# Designing a minibinder for a RelE/ParE family toxin

The target is a bacterial type II toxin-antitoxin system RelE/ParE family toxin.

Target sequence: MFEVIYNKQAERALLKLPDNLAKRIRKKMRIIAQNPYGHHNNVTKLKDRPGYRLRVGDWRVIYKILDGQVCILVVKIAPRGSVYR

Starting binder: MSERDRRIYFKVIRKYKHRWGSFKSKEALARFVERKLRKEGVGKRMARKLASMIVKLYKVMLAE

Predicted starting complex, target first:
Amino acid sequence: MFEVIYNKQAERALLKLPDNLAKRIRKKMRIIAQNPYGHHNNVTKLKDRPGYRLRVGDWRVIYKILDGQVCILVVKIAPRGSVYR
Amino acid sequence: MSERDRRIYFKVIRKYKHRWGSFKSKEALARFVERKLRKEGVGKRMARKLASMIVKLYKVMLAE
């Protein structure tokens, strides 16, 4: 089973979100971690860089799968339109 | 890597990740993490290997 790790930006973003939305994001990431390469609604592979994007409402969660470490690293949580920055 | 060592690795990462920016360098962080892993029972070779992997994560983990 893959561990889910949030970087500094992602943790700070989660703290600023309404509690229910932050809980939804964390729950979705745990489900993805159970089968990271399987099909998940609202998940797309990034085109121009390694990683994946999960959509939760108006928010986007960018993460990478680190096979060697058996973990998912969440690298950005941002509103739609600002994730690419 | 054994599941026990992996659990210790991520326990150490989560415990100290908010302090990663306080280290002088990624190499200093790696040495710190190696010591903590050894304290938790990870063998010398594995602790060094796992700590070196932290260097690859340093920039991403601190990104804002």
């Amino acid at each position: 089973m893959f561990e889910v790790i949030y970087n500094k930006q992602a943790e700070r973003a989660l703290l600023k979100l309404p509690d229910n939305l932050a809980k939804r994001i964390r729950k979705k990431m745990r489900i993805i971690a159970q089968n990271p390469y399987g099909h998940h609604n609202n998940v797309t592979k990034l085109k121009d860089r390694p990683g994946y994007r999960l959509r939760v409402g108006d928010w986007r969660v960018i993460y990478k799968i680190l096979d060697g470490q058996v973990c998912i690293l969440v690298v950005k949580i941002a509103p739609r339109g600002s994730v690419y920055r | 890597m054994s599941e026990r060592d992996r659990r210790i690795y991520f326990k150490v990462i989560r415990k100290y990740k908010h302090r990663w920016g306080s280290f002088k360098s990624k190499e200093a962080l790696a040495r710190f993490v190696e010591r903590k892993l050894r304290k938790e029972g990870v063998g010398k070779r594995m602790a060094r290997k796992l700590a070196s992997m932290i260097v690859k994560l340093y920039k991403v983990m601190l990104a804002e």

All structures and binding effects here are computed, not measured, and may be mistaken.

## Helices 1 and 3 and the binder's tail

Would the binder swaps Leu57Ile and Glu64Gln be a step backward?

Prediction: No, more like standing still. At the tail, Gln64 trades salt bridges with target Lys8 and Arg12 for a hydrogen bond to that arginine. In helix 3, Ile57 grazes target Leu66 and Gln69, as leucine does. The starting binder remains the template, the best design so far.

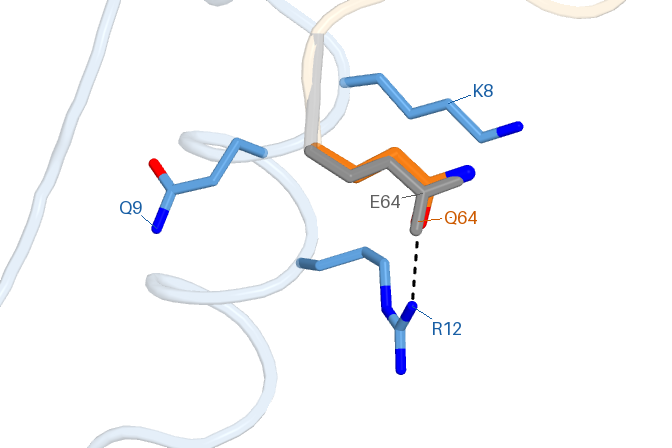
Glu64Gln near target Lys8, Gln9 and Arg12, with the old side chain gray, the new one orange and target residues blue. Here and below, any dashes link polar atoms that lie close in one sampled model; the description keeps to bonds found in a majority of the models.

True or false: Arg14Pro with Glu64Ala weakens predicted binding.

Prediction: True, it becomes weaker, and no reliable bound structure emerges. The swaps remove salt bridges from Arg14 to target Glu3 and from Glu64 to target Lys8 and Arg12. Proline may also distort helix 1.

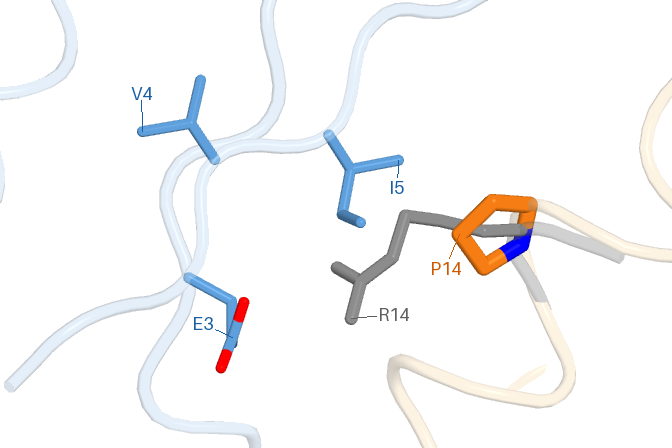
Arg14Pro overlaid on the template's pose, near target Glu3, Val4 and Ile5.

With Phe10Glu and Met53Arg, would you expect a stronger or weaker binder?

Prediction: Weaker, with uncertain docking. In the template, Phe10 of helix 1 lies against target Glu3, Ile5, Gln69 and Cys71, while Met53 of helix 3 meets that same glutamine. Glutamate probably sacrifices the ring's packing and repels target Glu3, though Arg53 may contribute.

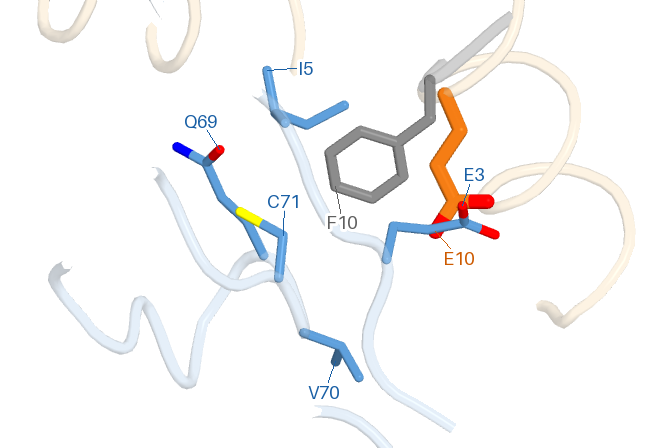
Phe10Glu overlaid on the template's pose, near target Glu3, Ile5 and Cys71.

Would Arg14Ile with Met61Glu set the binder back?

Prediction: Yes, binding worsens, and the binder's placement is unclear. Isoleucine cannot keep the salt bridge to target Glu3. Met61 in helix 3 rests on target Ile5, Asn7 and Leu73, a largely nonpolar patch where burying a charge is likely costly.

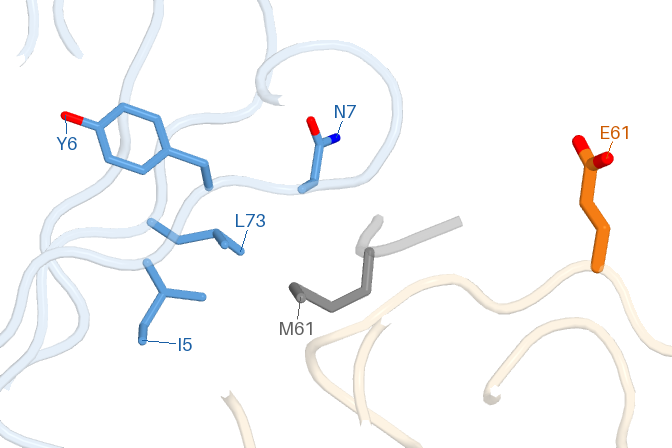
Met61Glu overlaid on the template's pose, near target Ile5, Asn7 and Leu73.

True or false: Lys15Ala with Leu57Ile lowers predicted affinity.

Prediction: False, binding strengthens, and both swaps enter the template. The contacts do not explain why: position 15 in helix 1 has no lasting target contact before or after, and Ile57 only brushes target Leu66 and Gln69. Alanine may stabilize the helix, but its effect is not isolated.

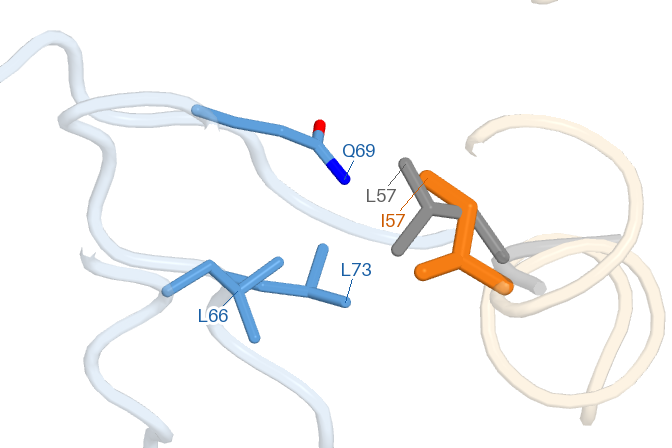
Leu57Ile near target Leu66, Gln69 and Leu73.

Would you expect stronger or weaker binding from Phe10Ile, Ile13Arg and Ala63Arg?

Prediction: Weaker, with no dependable pose. Isoleucine may cover less of the target than Phe10, and Arg13 brings charge to a helix 1 position beside nonpolar target Ile5. Ala63 bonds to target Gln9 through its backbone, which arginine could in principle preserve.

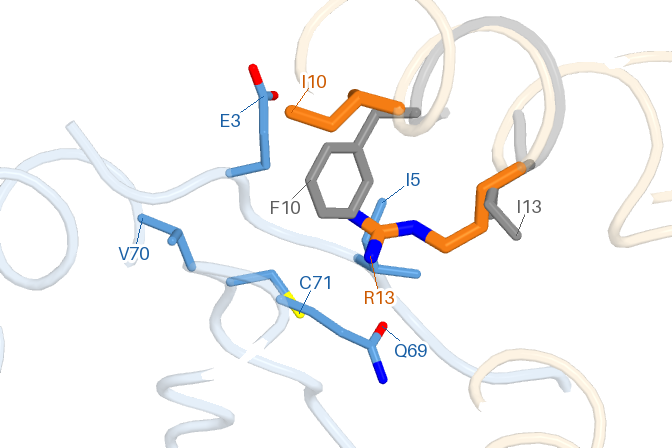
Phe10Ile and Ile13Arg overlaid on the template's pose, near target Glu3, Ile5 and Cys71.

## The loop after helix 1 and the ends of the helices

Would His18Phe with Ala63Ser be a step backward?

Prediction: No, binding barely shifts. In the loop, Phe18 reaches target Glu11, where histidine makes no lasting contact. At the end of helix 3, Ser63 keeps the backbone hydrogen bond to target Gln9. Neither swap is carried forward from this variant.

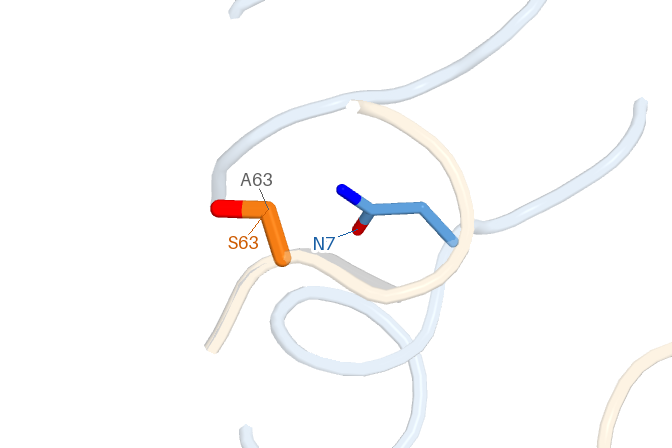
Ala63Ser near target Asn7.

True or false: Arg6Tyr with Ala63Gln gives weaker modelled binding.

Prediction: True, much weaker, and the docking is unresolved. Arg6 in helix 1 hydrogen-bonds to the backbone of target Met1 and Val70, which tyrosine's single hydroxyl is unlikely to reproduce. Position 63 interacts through its backbone, so losing Arg6 is the likelier cause, though unproven.

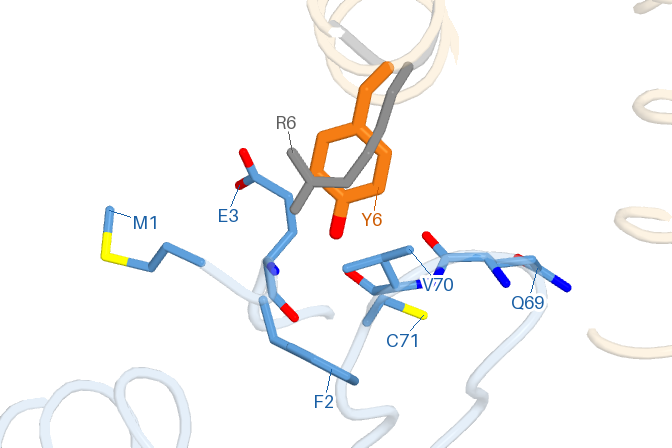
Arg6Tyr overlaid on the template's pose, near target Met1, Glu3 and Val70.

After Tyr9Asn, Ile57Leu and Met61Glu, is predicted binding stronger or weaker?

Prediction: Far weaker, without a trustworthy pose. Asn9 removes a helix 1 ring that leans on target Gln69, and Leu57 restores the starting residue at a light contact. Glu61 again offers charge to target Ile5 and Leu73, a plausible mismatch.

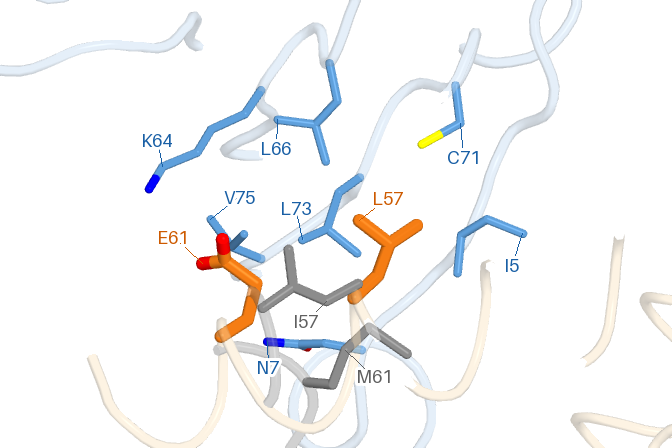
Met61Glu and Ile57Leu near target Ile5, Leu66 and Leu73.

Would Met1Thr with Arg14Leu cost the binder ground?

Prediction: Yes, binding worsens and the placement becomes doubtful. Binder Met1 only skims target Gly68 and Gln69. Arg14 pairs with target Glu3, bonds to the backbone of target Val4 and covers target Ile5. Leucine could supply only the packing, which may explain the decline.

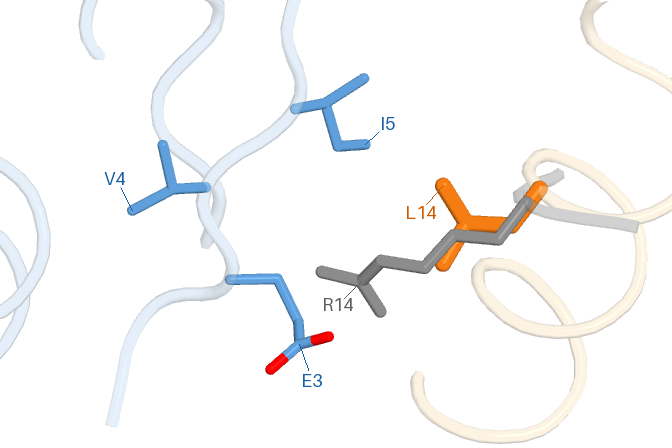
Arg14Leu near target Glu3, Val4 and Ile5.

True or false: Tyr9Ile, Met61Ser and Glu64Gln together weaken predicted binding.

Prediction: True, by a wide margin, with no settled pose. Serine is probably too short and polar to replace Met61 against target Ile5 and Leu73. Losing Tyr9's ring beside target Gln69, or the tail's charge, may also matter.

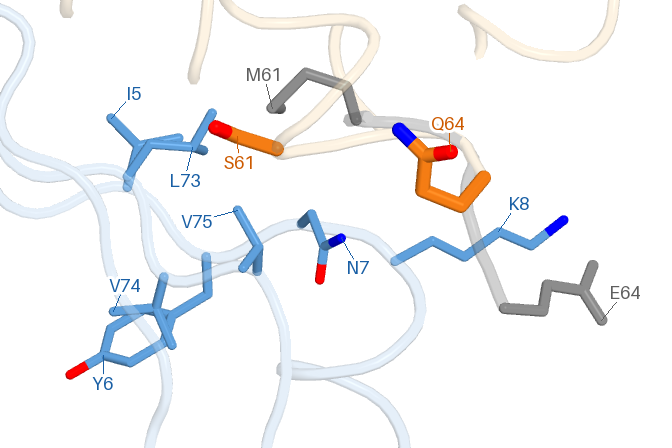
Met61Ser and Glu64Gln overlaid on the template's pose, near target Ile5, Lys8 and Leu73.

With His18Phe, Lys26Tyr and Leu62Met, would you expect a stronger or weaker binder?

Prediction: Far stronger, and all three join the template. Phe18 lies against target Lys8 and Glu11, whose side-chain carbons can support a ring. Position 26 in helix 2 still has no lasting target contact, and Met62 in helix 3 loses leucine's faint touch on target Lys8.

The binder also shifts. Tyr9 bonds to the backbone of target Gln69, Lys56 meets that residue, and Ile13 settles on target Ile5. Meanwhile Phe10 leaves target Ile5 and Gln69, and Arg6 stops resting on target Val70. Since His18Phe changes little when paired with Ala63Ser, the credit belongs to the combination.

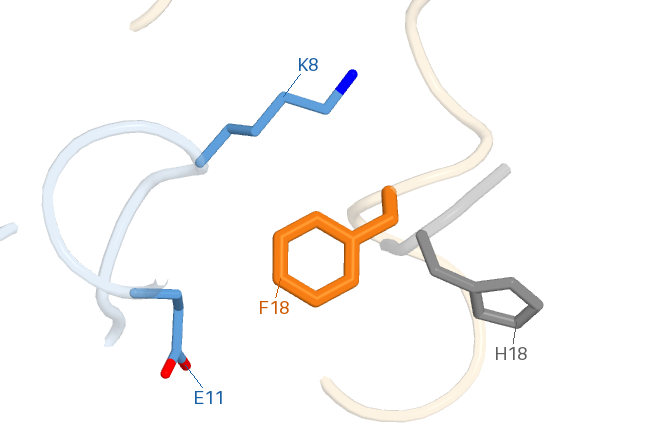
His18Phe near target Lys8 and Glu11.

Would Trp20Val with Glu64Gln be a step backward?

Prediction: No, a step forward, and both swaps are kept. Gln64 stays against target Val75 but gives up the salt bridge that Glu64 makes in this pose with target Lys64. Neither residue at loop position 20 steadily touches the target. The benefit may be indirect: Arg14 regains target Val4 and Ile5, and Phe18 adds target Asn7.

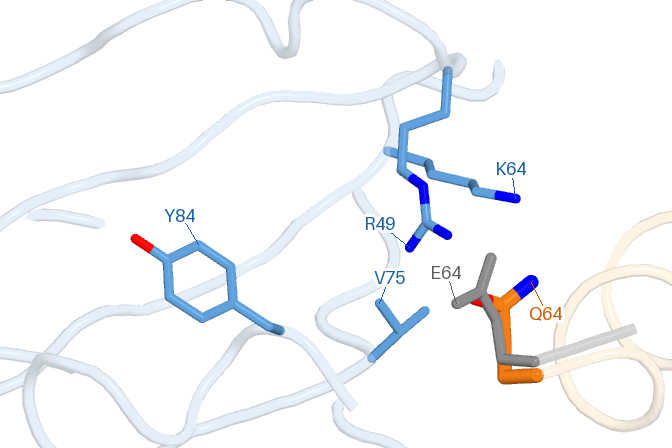
Glu64Gln near target Arg49, Lys64, Val75 and Tyr84.

## Across the target's strands and neighboring helix

True or false: Phe10Tyr, Arg14Tyr and Val60Ser reduce predicted affinity.

Prediction: True, sharply, leaving the pose uncertain. Tyr14 cannot form the salt bridge to target Glu3, and Tyr10 adds a hydroxyl to the ring beside target Glu3 and Val70. In helix 3, serine is probably a poor substitute for Val60 against target Leu66 and Leu73.

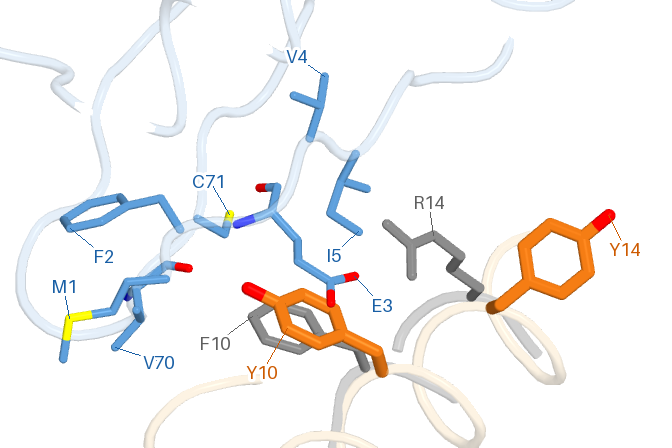
Arg14Tyr and Phe10Tyr overlaid on the template's pose, near target Glu3, Ile5 and Val70.

Do Arg14His and Phe18Asn make modelled binding stronger or weaker?

Prediction: Weaker. His14 still covers target Ile5, but offers target Glu3 a hydrogen bond instead of a salt bridge and misses target Val4. The smaller Asn18 only grazes target Lys8 and Glu11. Arg6 also loses its salt bridge to target Glu3, so several losses may add up.

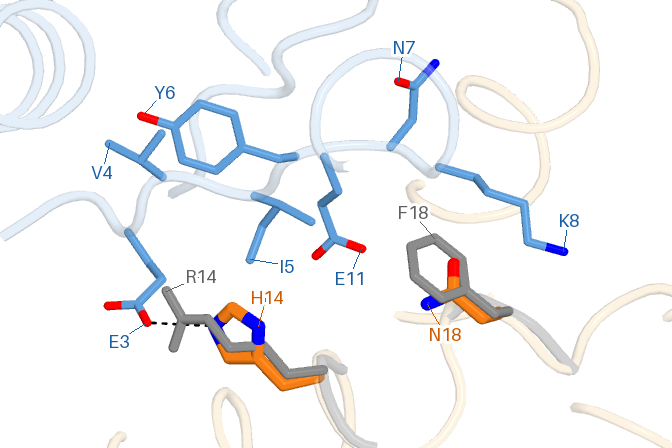
Arg14His and Phe18Asn near target Glu3, Ile5, Lys8 and Glu11.

Would Ile13Val, Met53Glu and Met61Gly set the binder back?

Prediction: Yes, binding worsens greatly, with no clear docking. Valine shortens the side chain on target Ile5, glutamate puts charge beside target Gln69, and glycine removes the side chain covering target Asn7 and Leu73. Glycine may also loosen helix 3.

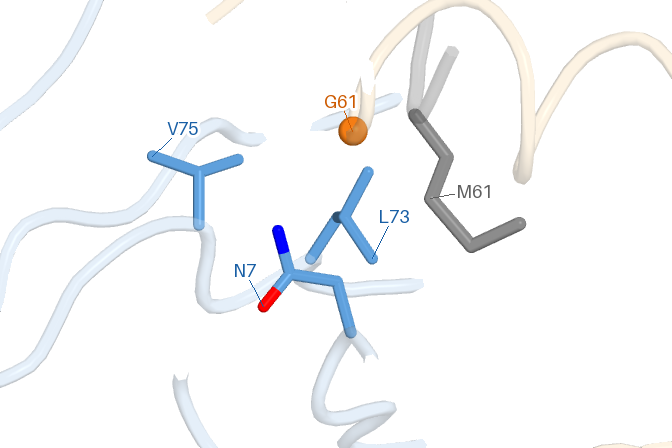
Met61Gly near target Asn7, Leu73 and Val75.

True or false: Phe10Leu with Phe18Tyr weakens predicted binding.

Prediction: True, it becomes far weaker, and the pose is unreliable. Leucine may not match Phe10's flat face against target Glu3 and Val70, while Tyr18's hydroxyl may fit poorly by target Asn7, Lys8 and Glu11. Either swap could be responsible.

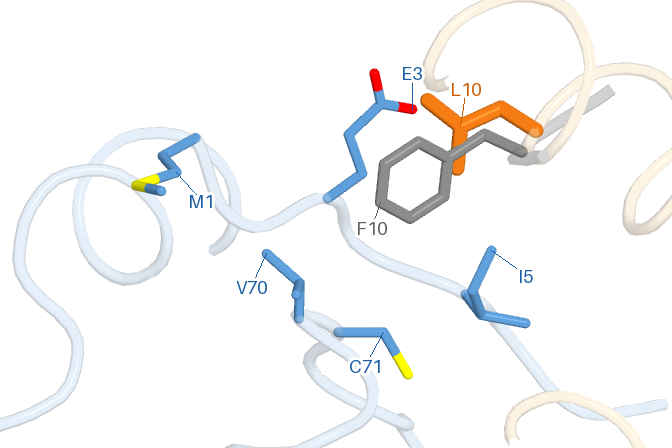
Phe10Leu overlaid on the template's pose, near target Glu3, Ile5 and Val70.

With Arg14Lys and Lys17His, would you expect a stronger or weaker binder?

Prediction: Much weaker. Lys14 keeps the contacts with target Glu3 and Ile5 but loses the bond to target Val4's backbone. In the loop, His17 rests on target Asn7, giving up Lys17's bond to target Tyr6's backbone and salt bridge to target Glu11. Arg6's salt bridge and Phe18's contact with target Asn7 also go. Keeping the charge at position 14 appears insufficient here.

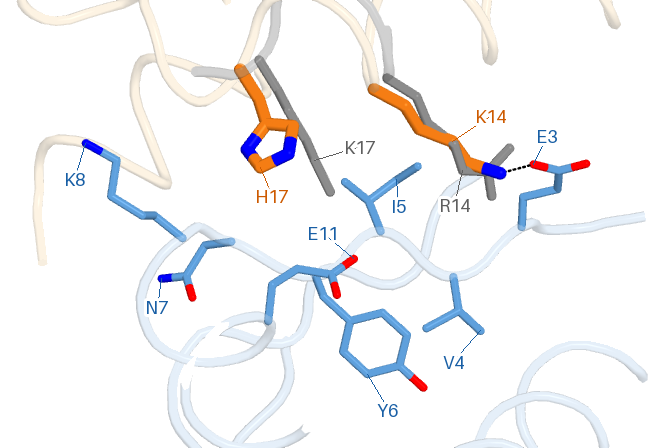
Arg14Lys and Lys17His near target Glu3, Val4, Tyr6 and Glu11.

## The whole interface

The best design comes from the Trp20Val and Glu64Gln variant, which also carries Lys15Ala, His18Phe, Lys26Tyr, Leu57Ile and Leu62Met. It is predicted to bind far better than the start, with a confidently modelled interface.

Final binder: MSERDRRIYFKVIRAYKFRVGSFKSYEALARFVERKLRKEGVGKRMARKLASMIVKIYKVMMAQ

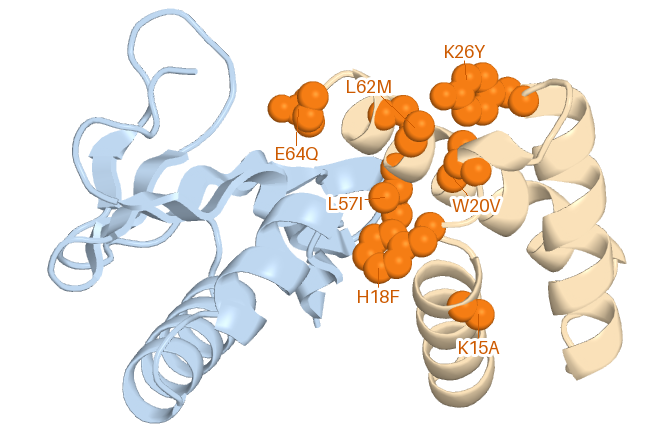
The final complex, with the target pale blue, the binder pale orange and side chains that differ from the start as orange spheres.

Because every variant combines swaps, preferences at single positions are inferences. The predictions favor long, positive hydrogen-bond donors: binder Arg6 and Arg14 at target Glu3, and binder Lys17 at target Glu11, each also reaching the target's backbone.

They also favor phenylalanine at binder positions 10 and 18, and nonpolar Ile13, Ile57, Val60 and Met61 over target Ile5, Leu66, Cys71 and Leu73. Binder Tyr9, Met53 and Lys56 surround target Gln69, while the tail needs no negative charge.

The predictions argue against replacing Arg14, even with lysine, putting charge at binder positions 10, 13, 53 or 61, or shrinking Met61.